# Designing a nanobody against a Caulobacter NTF2 family protein

The target is a nuclear transport factor 2 family protein from an unclassified Caulobacter.

Target sequence: MTLCLPEFIHRYFAAEAAGNSAELAATFAPDGAVRDEGRDIRGAAAIAAWIDAAKARYGNTTEPLRTFEAGGRIHVIARVTGNFPGSPIELDHRFTQSRLGITSLEIG

Starting nanobody (numbered sequentially, not by an antibody scheme): EVKLVESGGGLVQPGGSLRLSCAASGSVSRLNVMGWYRQTPGKQRDLVADITSDGITRYGDSVKGRFTISRDNTKNTVYLQMNSLKPEDTAVYYCYGRLGYLAGYWGQGTQVTVSS

Computed backbone of the complex, before any changes:
């Protein structure tokens, strides 16, 4: 059974699964950002570095489980498995997007 | 290093209430997510509730309508109000918090027992 996700968000998870950080970053709009640790991470190089650093540290893999819309955001609940205490854990990936790509991602 | 300290567990009769608290120390930054998981022997930890720094909540299906999560960002503290407790709620309740994507921390756990 396959989740029905908007195209850029589908590509985000596919690129994450393939370990392709450049393609993951390319799913973001030019003004898109990842919010992590209270900071906005903007631009393809920074976003690719962000996911590369996580994968290097945690070896994480992500499996989308379900999706819903709330508060103007697209929520994807995904199981994240990796080298961290309490793995696996279900995390809420909260996206916004435009016709140019993902405009924001915050994982909670 | 962030440390999470739980309080408020104990023994309560069915239909009763408890309030759990968890305070984070050793961090200057506000945790992105704080919340509670619970575990019975031989089973995985299950989400009870969590809450983001901007107030987005999640609840496990079995506790919706009975439990309420809240947080005080100025004290880095999360609270769980547990009403209408059932024997099935008996578990060790763990505080959980995350600074970032996968930079998460767990408390030591507090026992909640619902029994006559």
């Amino acid at each position: 059974m396959t989740l029905c996700l908007p195209e850029f968000i589908h590509r985000y998870f596919a690129a994450e699964a393939a370990g392709n950080s450049a393609e993951l970053a390319a799913t973001f709009a030019p003004d898109g950002a990842v919010r992590d640790e209270g900071r906005d991470i903007r631009g393809a190089a920074a976003i690719a570095a962000w996911i590369d650093a996580a994968k290097a540290r945690y070896g994480n893999t992500t499996e989308p489980l379900r999706t819903f819309e709330a508060g103007g955001r697209i929520h994807v609940i995904a199981r994240v498995t990796g080298n961290f205490p309490g793995s696996p854990i279900e995390l809420d990936h909260r996206f916004t997007q435009s016709r140019l790509g993902i405009t924001s991602l915050e994982i909670g | 290093e962030v440390k999470l300290v739980e309080s408020g567990g104990g023994l309560v009769q069915p239909g009763g209430s408890l309030r759990l608290s968890c305070a984070a120390s050793g961090s200057v930054s506000r945790l992105n997510v704080m919340g509670w998981y619970r575990q019975t022997p031989g089973k995985q930890r299950d989400l009870v509730a969590d809450i983001t720094s901007d107030g987005i909540t999640r609840y496990g299906d079995s506790v919706k309508g009975r439990f309420t999560i809240s947080r005080d960002n100025t004290k880095n503290t999360v609270y769980l109000q547990m009403n209408s407790l059932k024997p099935e709620d008996t578990a060790v309740y763990y505080c959980y918090g995350r600074l970032g994507y996968l930079a998460g921390y767990w408390g030591q756990g507090t026992q909640v027992t619902v029994s006559s």

Every structure and binding outcome here comes from prediction, and none has been measured.

## 1. L102F

Problem: What happens when L102F puts an aromatic ring in the binder's CDR3?

Solution: The mutation is predicted to be very harmful. L102 nestles against target Y58, N60, V80 and F84, a largely hydrophobic pocket, whereas the mutant cannot be placed reliably on the target. A rigid ring may fit poorly where branched leucine sits well. The starting design remains the parent sequence, on which the next mutant is built.

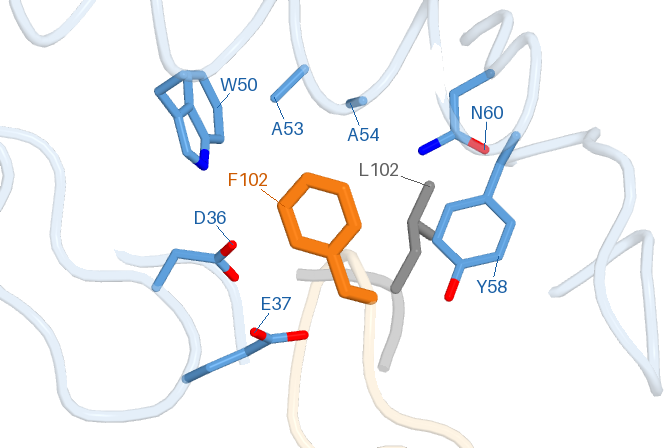
L102F near target W50, A54, Y58 and N60, with the old side chain gray, the new one orange and target residues blue. Only one of the repeated predictions is pictured each time, with dashes for its possible hydrogen bonds; the text counts only contacts that most of the models share.

## 2. I56L

Problem: I56L swaps a CDR2 side chain for its isomer. Does the difference matter?

Solution: The mutant ranks higher. Both isoleucine and leucine rest against R94 on a target strand, so the contacts do not explain the gain. Moving the branch away from the backbone may allow an easier fit. I56L joins the parent sequence.

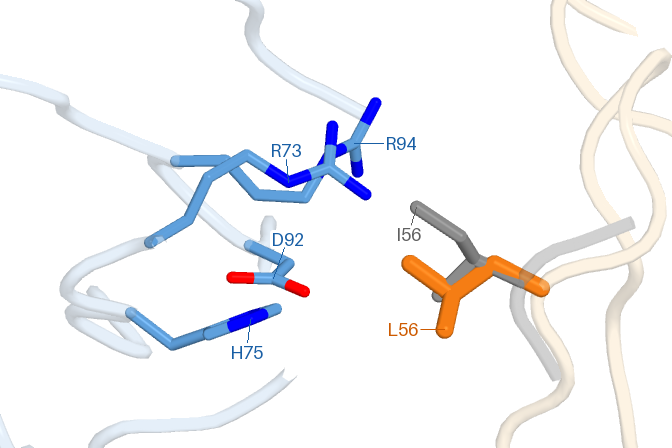
I56L beside target R73, H75, D92 and R94.

## 3. N32M

Problem: How does the binder fare when N32M replaces a CDR1 amide with a flexible, nonpolar side chain?

Solution: The mutation is predicted to be harmless, with no clear benefit. N32 hydrogen-bonds to the backbone of target I107, while methionine only brushes target E106, I107 and G108. That bond therefore seems dispensable. The parent sequence keeps N32.

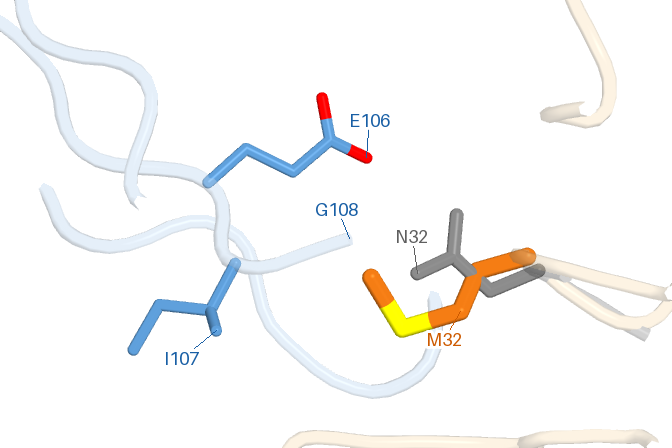
N32M with target E106, I107 and G108.

## 4. R98N

Problem: R98N shortens a CDR3 side chain and removes its positive charge. What is the effect?

Solution: This mutant is expected to be a stronger binder. R98 lies against G108, the target's last residue, and hydrogen-bonds to its backbone. Asparagine hardly reaches it, and binder L56 also loses its packing against target R94.

Lost contacts alone do not explain an improvement. Perhaps confining a long, charged arginine here costs more than its bond returns. R98N is carried forward.

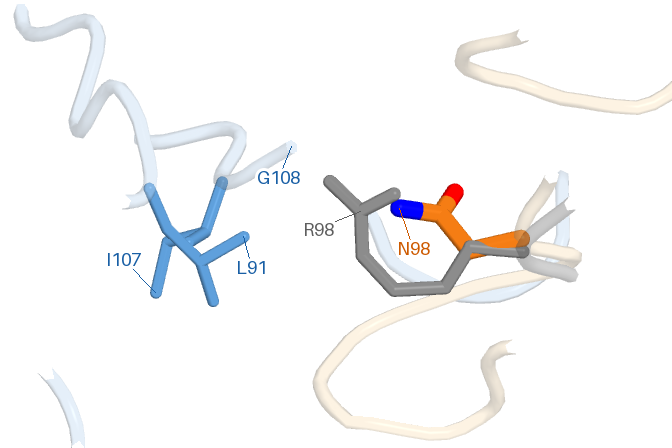
R98N next to target L91, I107 and G108.

## 5. A103N

Problem: What follows when A103N trades a methyl group in CDR3 for a polar amide side chain?

Solution: The mutation is predicted to be helpful. Alanine only grazes target E37 and Y58, but asparagine forms a hydrogen bond with E37, a loop residue. An amide is a good donor for glutamate, so this bond plausibly accounts for the gain. The parent sequence now carries I56L, R98N and A103N.

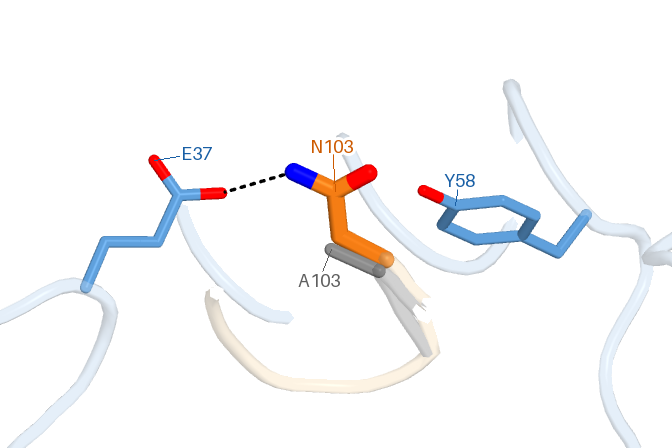
A103N alongside target E37 and Y58.

## 6. V33Y

Problem: Does V33Y, which places a phenol ring in CDR1, help or hurt?

Solution: It is expected to hurt badly. V33 sits against target G108, and tyrosine keeps that contact while reaching target L91. Elsewhere, however, binder framework residue Q44 comes away from target P88, and binder N103 loses its bond to target E37. The added bulk may shift the whole nanobody. V33 stays.

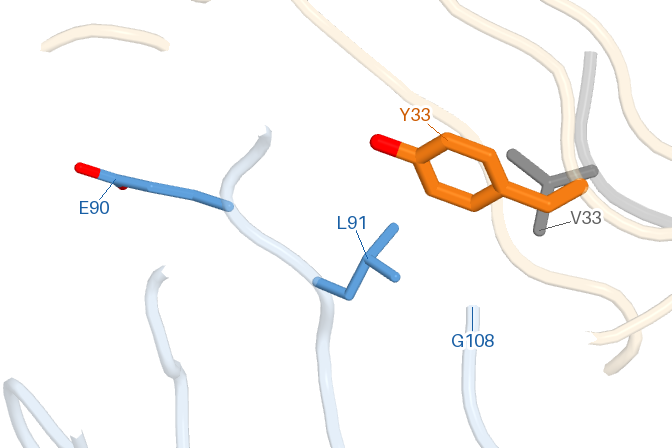
V33Y near target E90, L91 and G108.

## 7. Y101L

Problem: Y101L exchanges a CDR3 aromatic residue for a smaller aliphatic one. Where does the mutant rank?

Solution: It ranks far lower than the parent sequence. Y101 fits against target W50, A54, L91 and I107, hydrogen-bonds to target N60, and bonds through its backbone to target D36. Leucine retains only the packing with W50 and I107, which suggests that the site needs tyrosine's size and polar tip.

Binder N32 gains a hydrogen bond to the target's I107 backbone, and binder D54 a salt bridge with target R73, but these do not compensate. Y101 is kept.

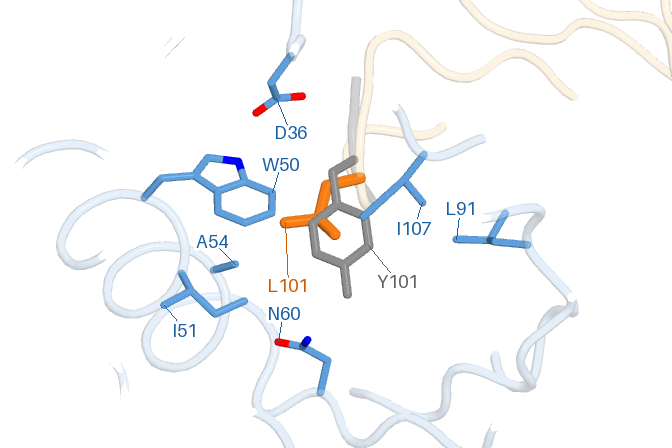
Y101L among target D36, W50, A54, N60, L91 and I107.

## 8. N103Y

Problem: Tyrosine and asparagine can both donate hydrogen bonds. How does N103Y in CDR3 perform?

Solution: A much weaker binder is expected. The hydrogen bond from N103 to target E37 disappears, and tyrosine merely skims target E37, R57 and Y58. Its hydroxyl probably lies too far out to replace the amide, and its ring finds little to rest on. The mutation is dropped.

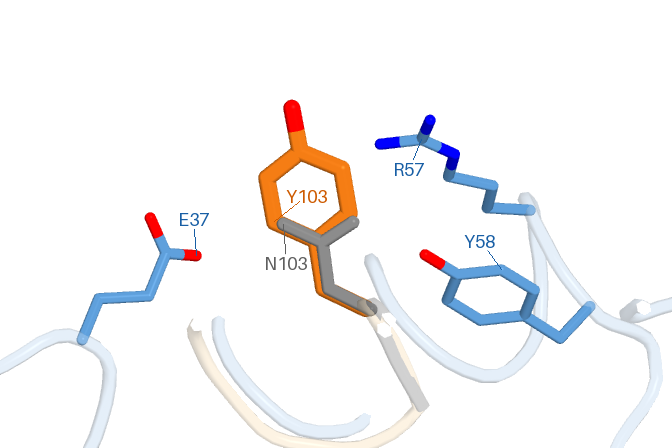
N103Y with target E37, R57 and Y58.

## 9. L56T

Problem: What does L56T, which makes a CDR2 side chain smaller and polar, do to the design?

Solution: The mutation is predicted to be harmful. In the current parent sequence, L56 only lightly touches target R73, H75, D92 and R94. Threonine adds a hydrogen bond to R73, which may not repay the cost of shedding water. Like isoleucine, threonine also branches next to the backbone, a shape that may suit this position less well. L56 remains.

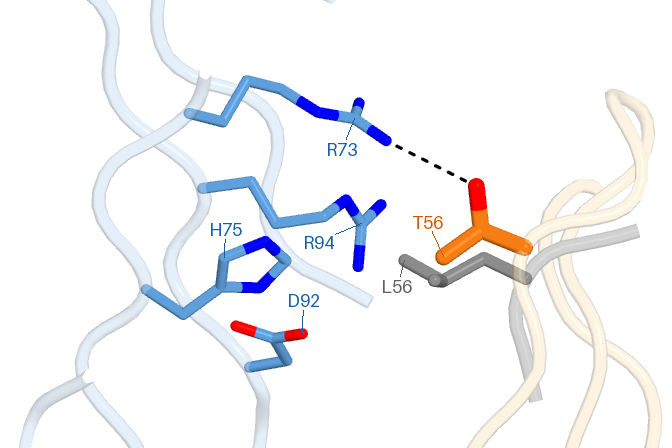
L56T facing target R73, H75, D92 and R94.

## 10. N103R

Problem: N103R brings a positive charge into CDR3. Is a stronger or weaker binder expected?

Solution: The prediction is a weaker binder. Arginine packs against target E37 and forms a salt bridge with it, replacing asparagine's hydrogen bond. The charges match, but immobilizing and desolvating a long side chain may outweigh the attraction. The parent sequence retains N103.

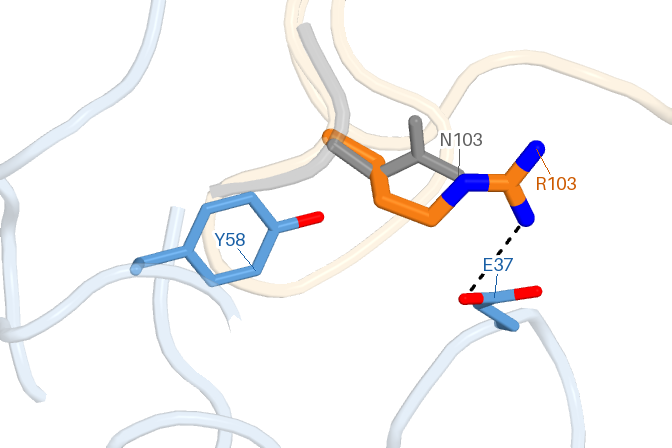
N103R beside target E37 and Y58.

## 11. L102Y

Problem: What is the result of L102Y, which gives CDR3 another ring with a hydroxyl?

Solution: The mutant ranks far lower. Tyrosine keeps leucine's contacts with target Y58, N60, V80 and F84, reaches target A54, and hydrogen-bonds to N60. Meanwhile binder Y101 loses its own bond to that residue.

The neighboring tyrosines may compete for it. Since phenylalanine also fares badly without a hydroxyl, though, aromatic bulk is the likelier shared problem. L102 stays in place.

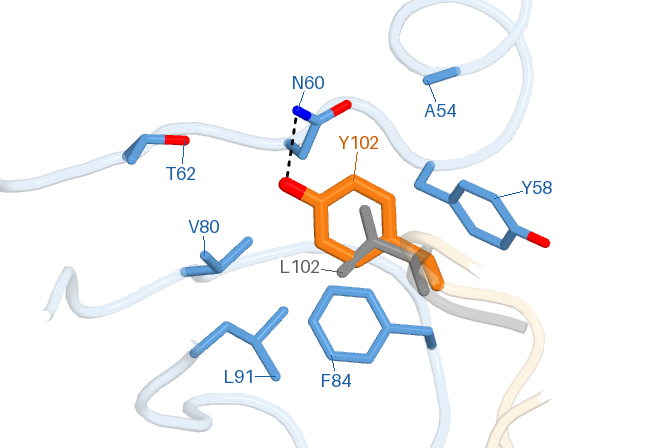
L102Y among target A54, Y58, N60, V80 and F84.

## 12. G100P

Problem: G100P stiffens the CDR3 backbone. How does the design respond?

Solution: The mutation is expected to hurt greatly. G100 makes only glancing contact with target D36 and E37, yet the proline mutant has no dependable predicted binding arrangement. Glycine allows backbone angles that proline forbids, and the loop may need them to seat binder Y101 and L102. G100 is retained.

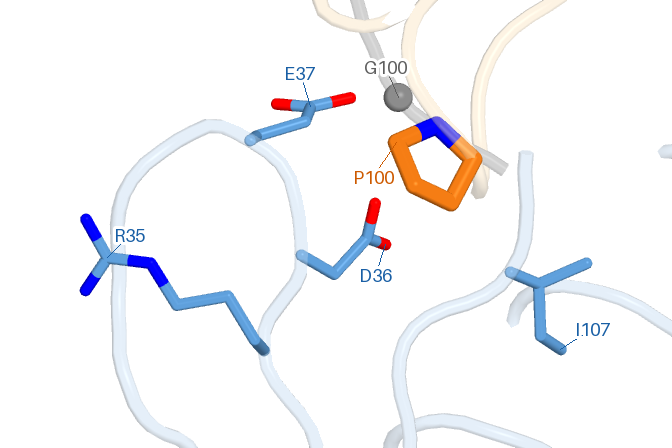
G100P overlaid on the parent sequence's pose, near target R35, D36, E37 and I107.

## 13. V33F

Problem: How does V33F, a ring without a hydroxyl in CDR1, compare with the parent sequence?

Solution: It is predicted to be very harmful. Like tyrosine, phenylalanine preserves valine's contact with target G108 and adds one with target L91. The similar outcome for both rings points to size or shape as the cause, rather than the hydroxyl. Valine is kept.

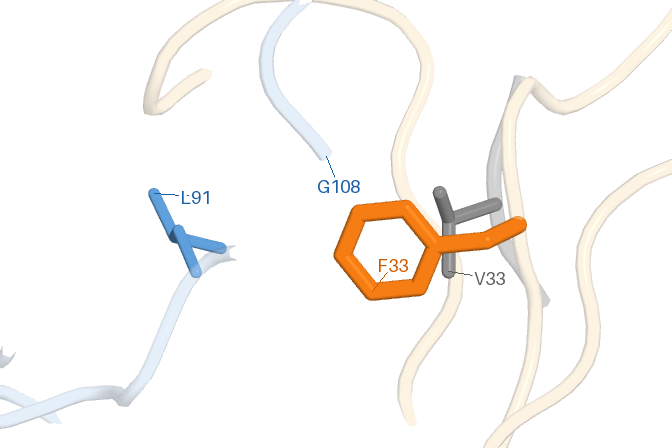
V33F next to target L91 and G108.

## 14. L99N

Problem: L99N turns a hydrophobic CDR3 residue into a polar one. What changes?

Solution: The mutant ranks lower. Leucine and asparagine alike scarcely meet target E37, so the differences lie elsewhere. Binder Q44 loses its packing against target P88, and binder N103 its bond to target E37. L99 may help set the shape of the loop, and it stays in the parent sequence.

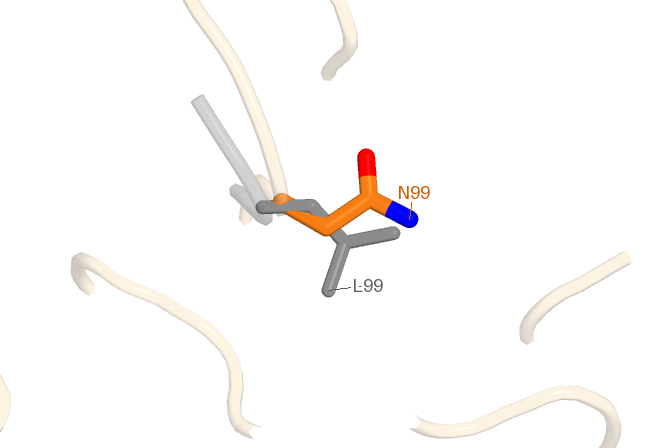
L99N, with no target residue close enough to be drawn.

## 15. R58T

Problem: What comes of R58T, which puts a short, neutral side chain in CDR2?

Solution: This mutant is expected to be a far weaker binder. R58 hydrogen-bonds to the backbone of E90 on a target strand, whereas threonine contacts target F68 and bonds to target D92.

Other contacts change widely. Binder N32 gains a hydrogen bond to target E106, and binder Y37 one to the E90 backbone, while binder D46 comes close to the like charge of E90. Binder Q44 and W106 lose their packing against target P88 and P85, respectively, and binder N103 loses its bond to target E37. Arginine may therefore help orient the nanobody, and it is kept.

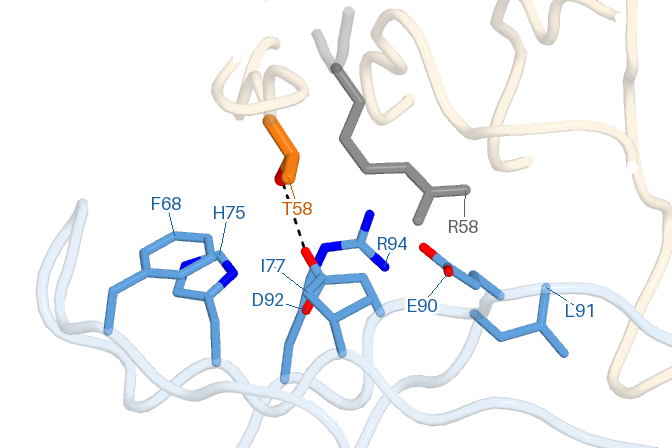
R58T near target F68, E90 and D92.

## 16. N98R

Problem: N98R restores the original CDR3 arginine, now alongside N103. Does it help or hurt in this setting?

Solution: The reversal is expected to hurt. Where N98 only grazes target G108, arginine presses against it and hydrogen-bonds to the backbones of target I107 and G108. Binder N32 also regains its bond to I107, but binder N103 loses its bond to target E37. Gripping the end of the target chain may compromise the fit of CDR3. Asparagine wins in both backgrounds and remains.

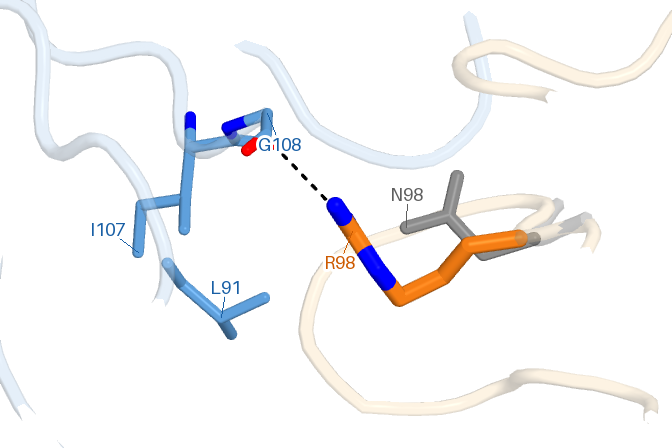
N98R with target L91, I107 and G108.

## 17. L99H

Problem: Where does the design rank once L99H places an imidazole ring in CDR3?

Solution: It ranks lower. Histidine packs against target E37, which leucine only brushes, but the bond between binder N103 and that glutamate is lost. L99N loses the same bond, suggesting that leucine indirectly supports it. The parent sequence is unchanged.

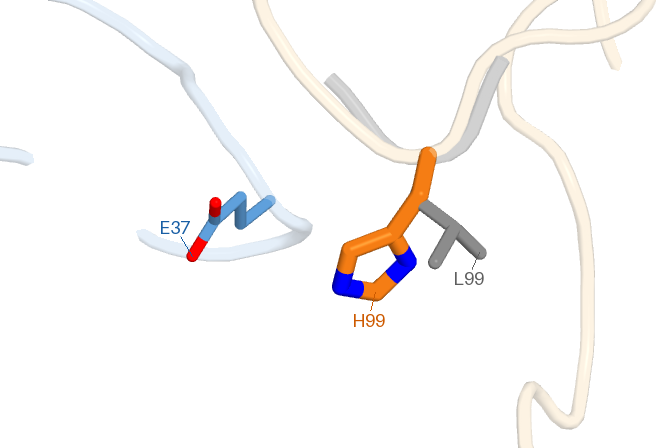
L99H beside target E37.

## 18. N32R

Problem: N32R adds a long, positively charged side chain to CDR1. What is the outcome?

Solution: The mutation is predicted to be harmful. In this parent sequence, N32 makes only slight contact with target E106 and I107. Arginine lies against E106 and forms a salt bridge with it, but also approaches the positive charge of target R94. Repulsion may outweigh the attraction, which would fit the earlier tolerance of uncharged methionine. N32 stays.

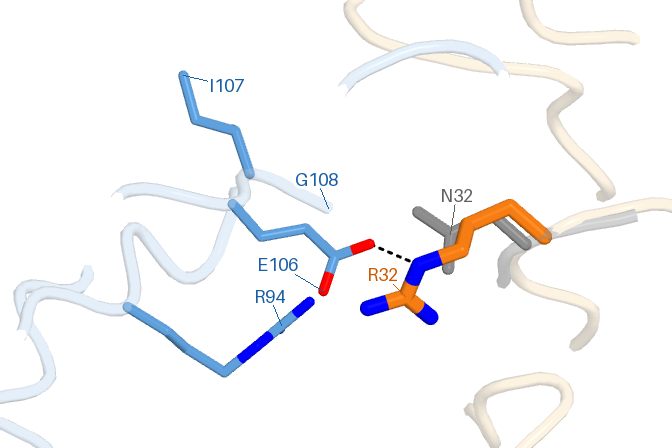
N32R near target R94, E106, I107 and G108.

## 19. R58D

Problem: What happens when R58D reverses a charge in CDR2?

Solution: The mutant ranks far lower. R58 bonds to the backbone of target E90, while the aspartate mutant yields no trustworthy model of the complex. Aspartate may be repelled by target E90 and D92. Neutral threonine also does badly, however, so losing arginine's reach as a hydrogen-bond donor is a plausible common cause. R58 is retained.

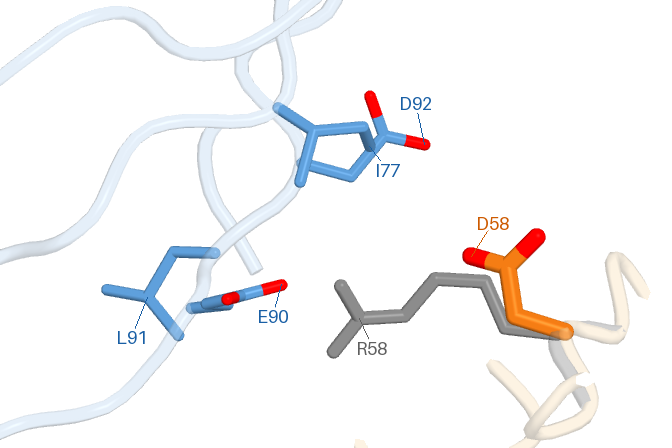
R58D overlaid on the parent sequence's pose, with target I77, E90, L91 and D92.

## The final design and what the target favors

The best design carries I56L, R98N and A103N. It ranks far higher than the starting nanobody, and its interface is predicted with confidence.

Final sequence: EVKLVESGGGLVQPGGSLRLSCAASGSVSRLNVMGWYRQTPGKQRDLVADITSDGLTRYGDSVKGRFTISRDNTKNTVYLQMNSLKPEDTAVYYCYGNLGYLNGYWGQGTQVTVSS

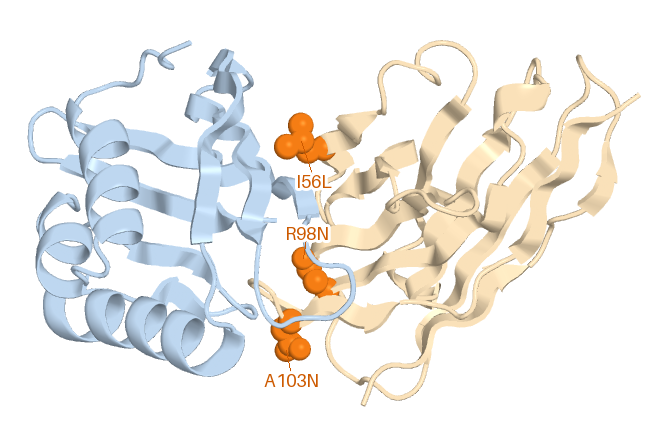
The whole final complex, with the target pale blue, the binder pale orange and the side chains from I56L, R98N and A103N as orange spheres.

The predictions favor an interface centered on the binder's CDR3. Tyrosine at 101 combines packing against target W50, A54, L91 and I107 with hydrogen bonds to target D36 and N60. Leucine at 102 suits the pocket lined by target Y58, N60, V80 and F84, and a short amide at 103 pairs with target E37. Binder N98, L99 and G100 are preferred despite making little contact, possibly because they let the loop settle into place.

Outside that loop, the models favor a compact valine at binder position 33, leucine at 56, and an arginine at 58 that reaches the backbone of target E90. Further contacts come from binder Y37 and Y96 against target I89, binder Q44 against target P88, and binder W106 against target P85 and G86, although no mutant tests these positions.

The predictions argue against aromatic rings at binder positions 33, 102 and 103, leucine at 101, proline at 100, polar replacements at 56 and 99, short side chains at 58, and arginine at 32, 98 or 103. Overall, they favor preserving the fit of CDR3 over adding salt bridges or bulk around it.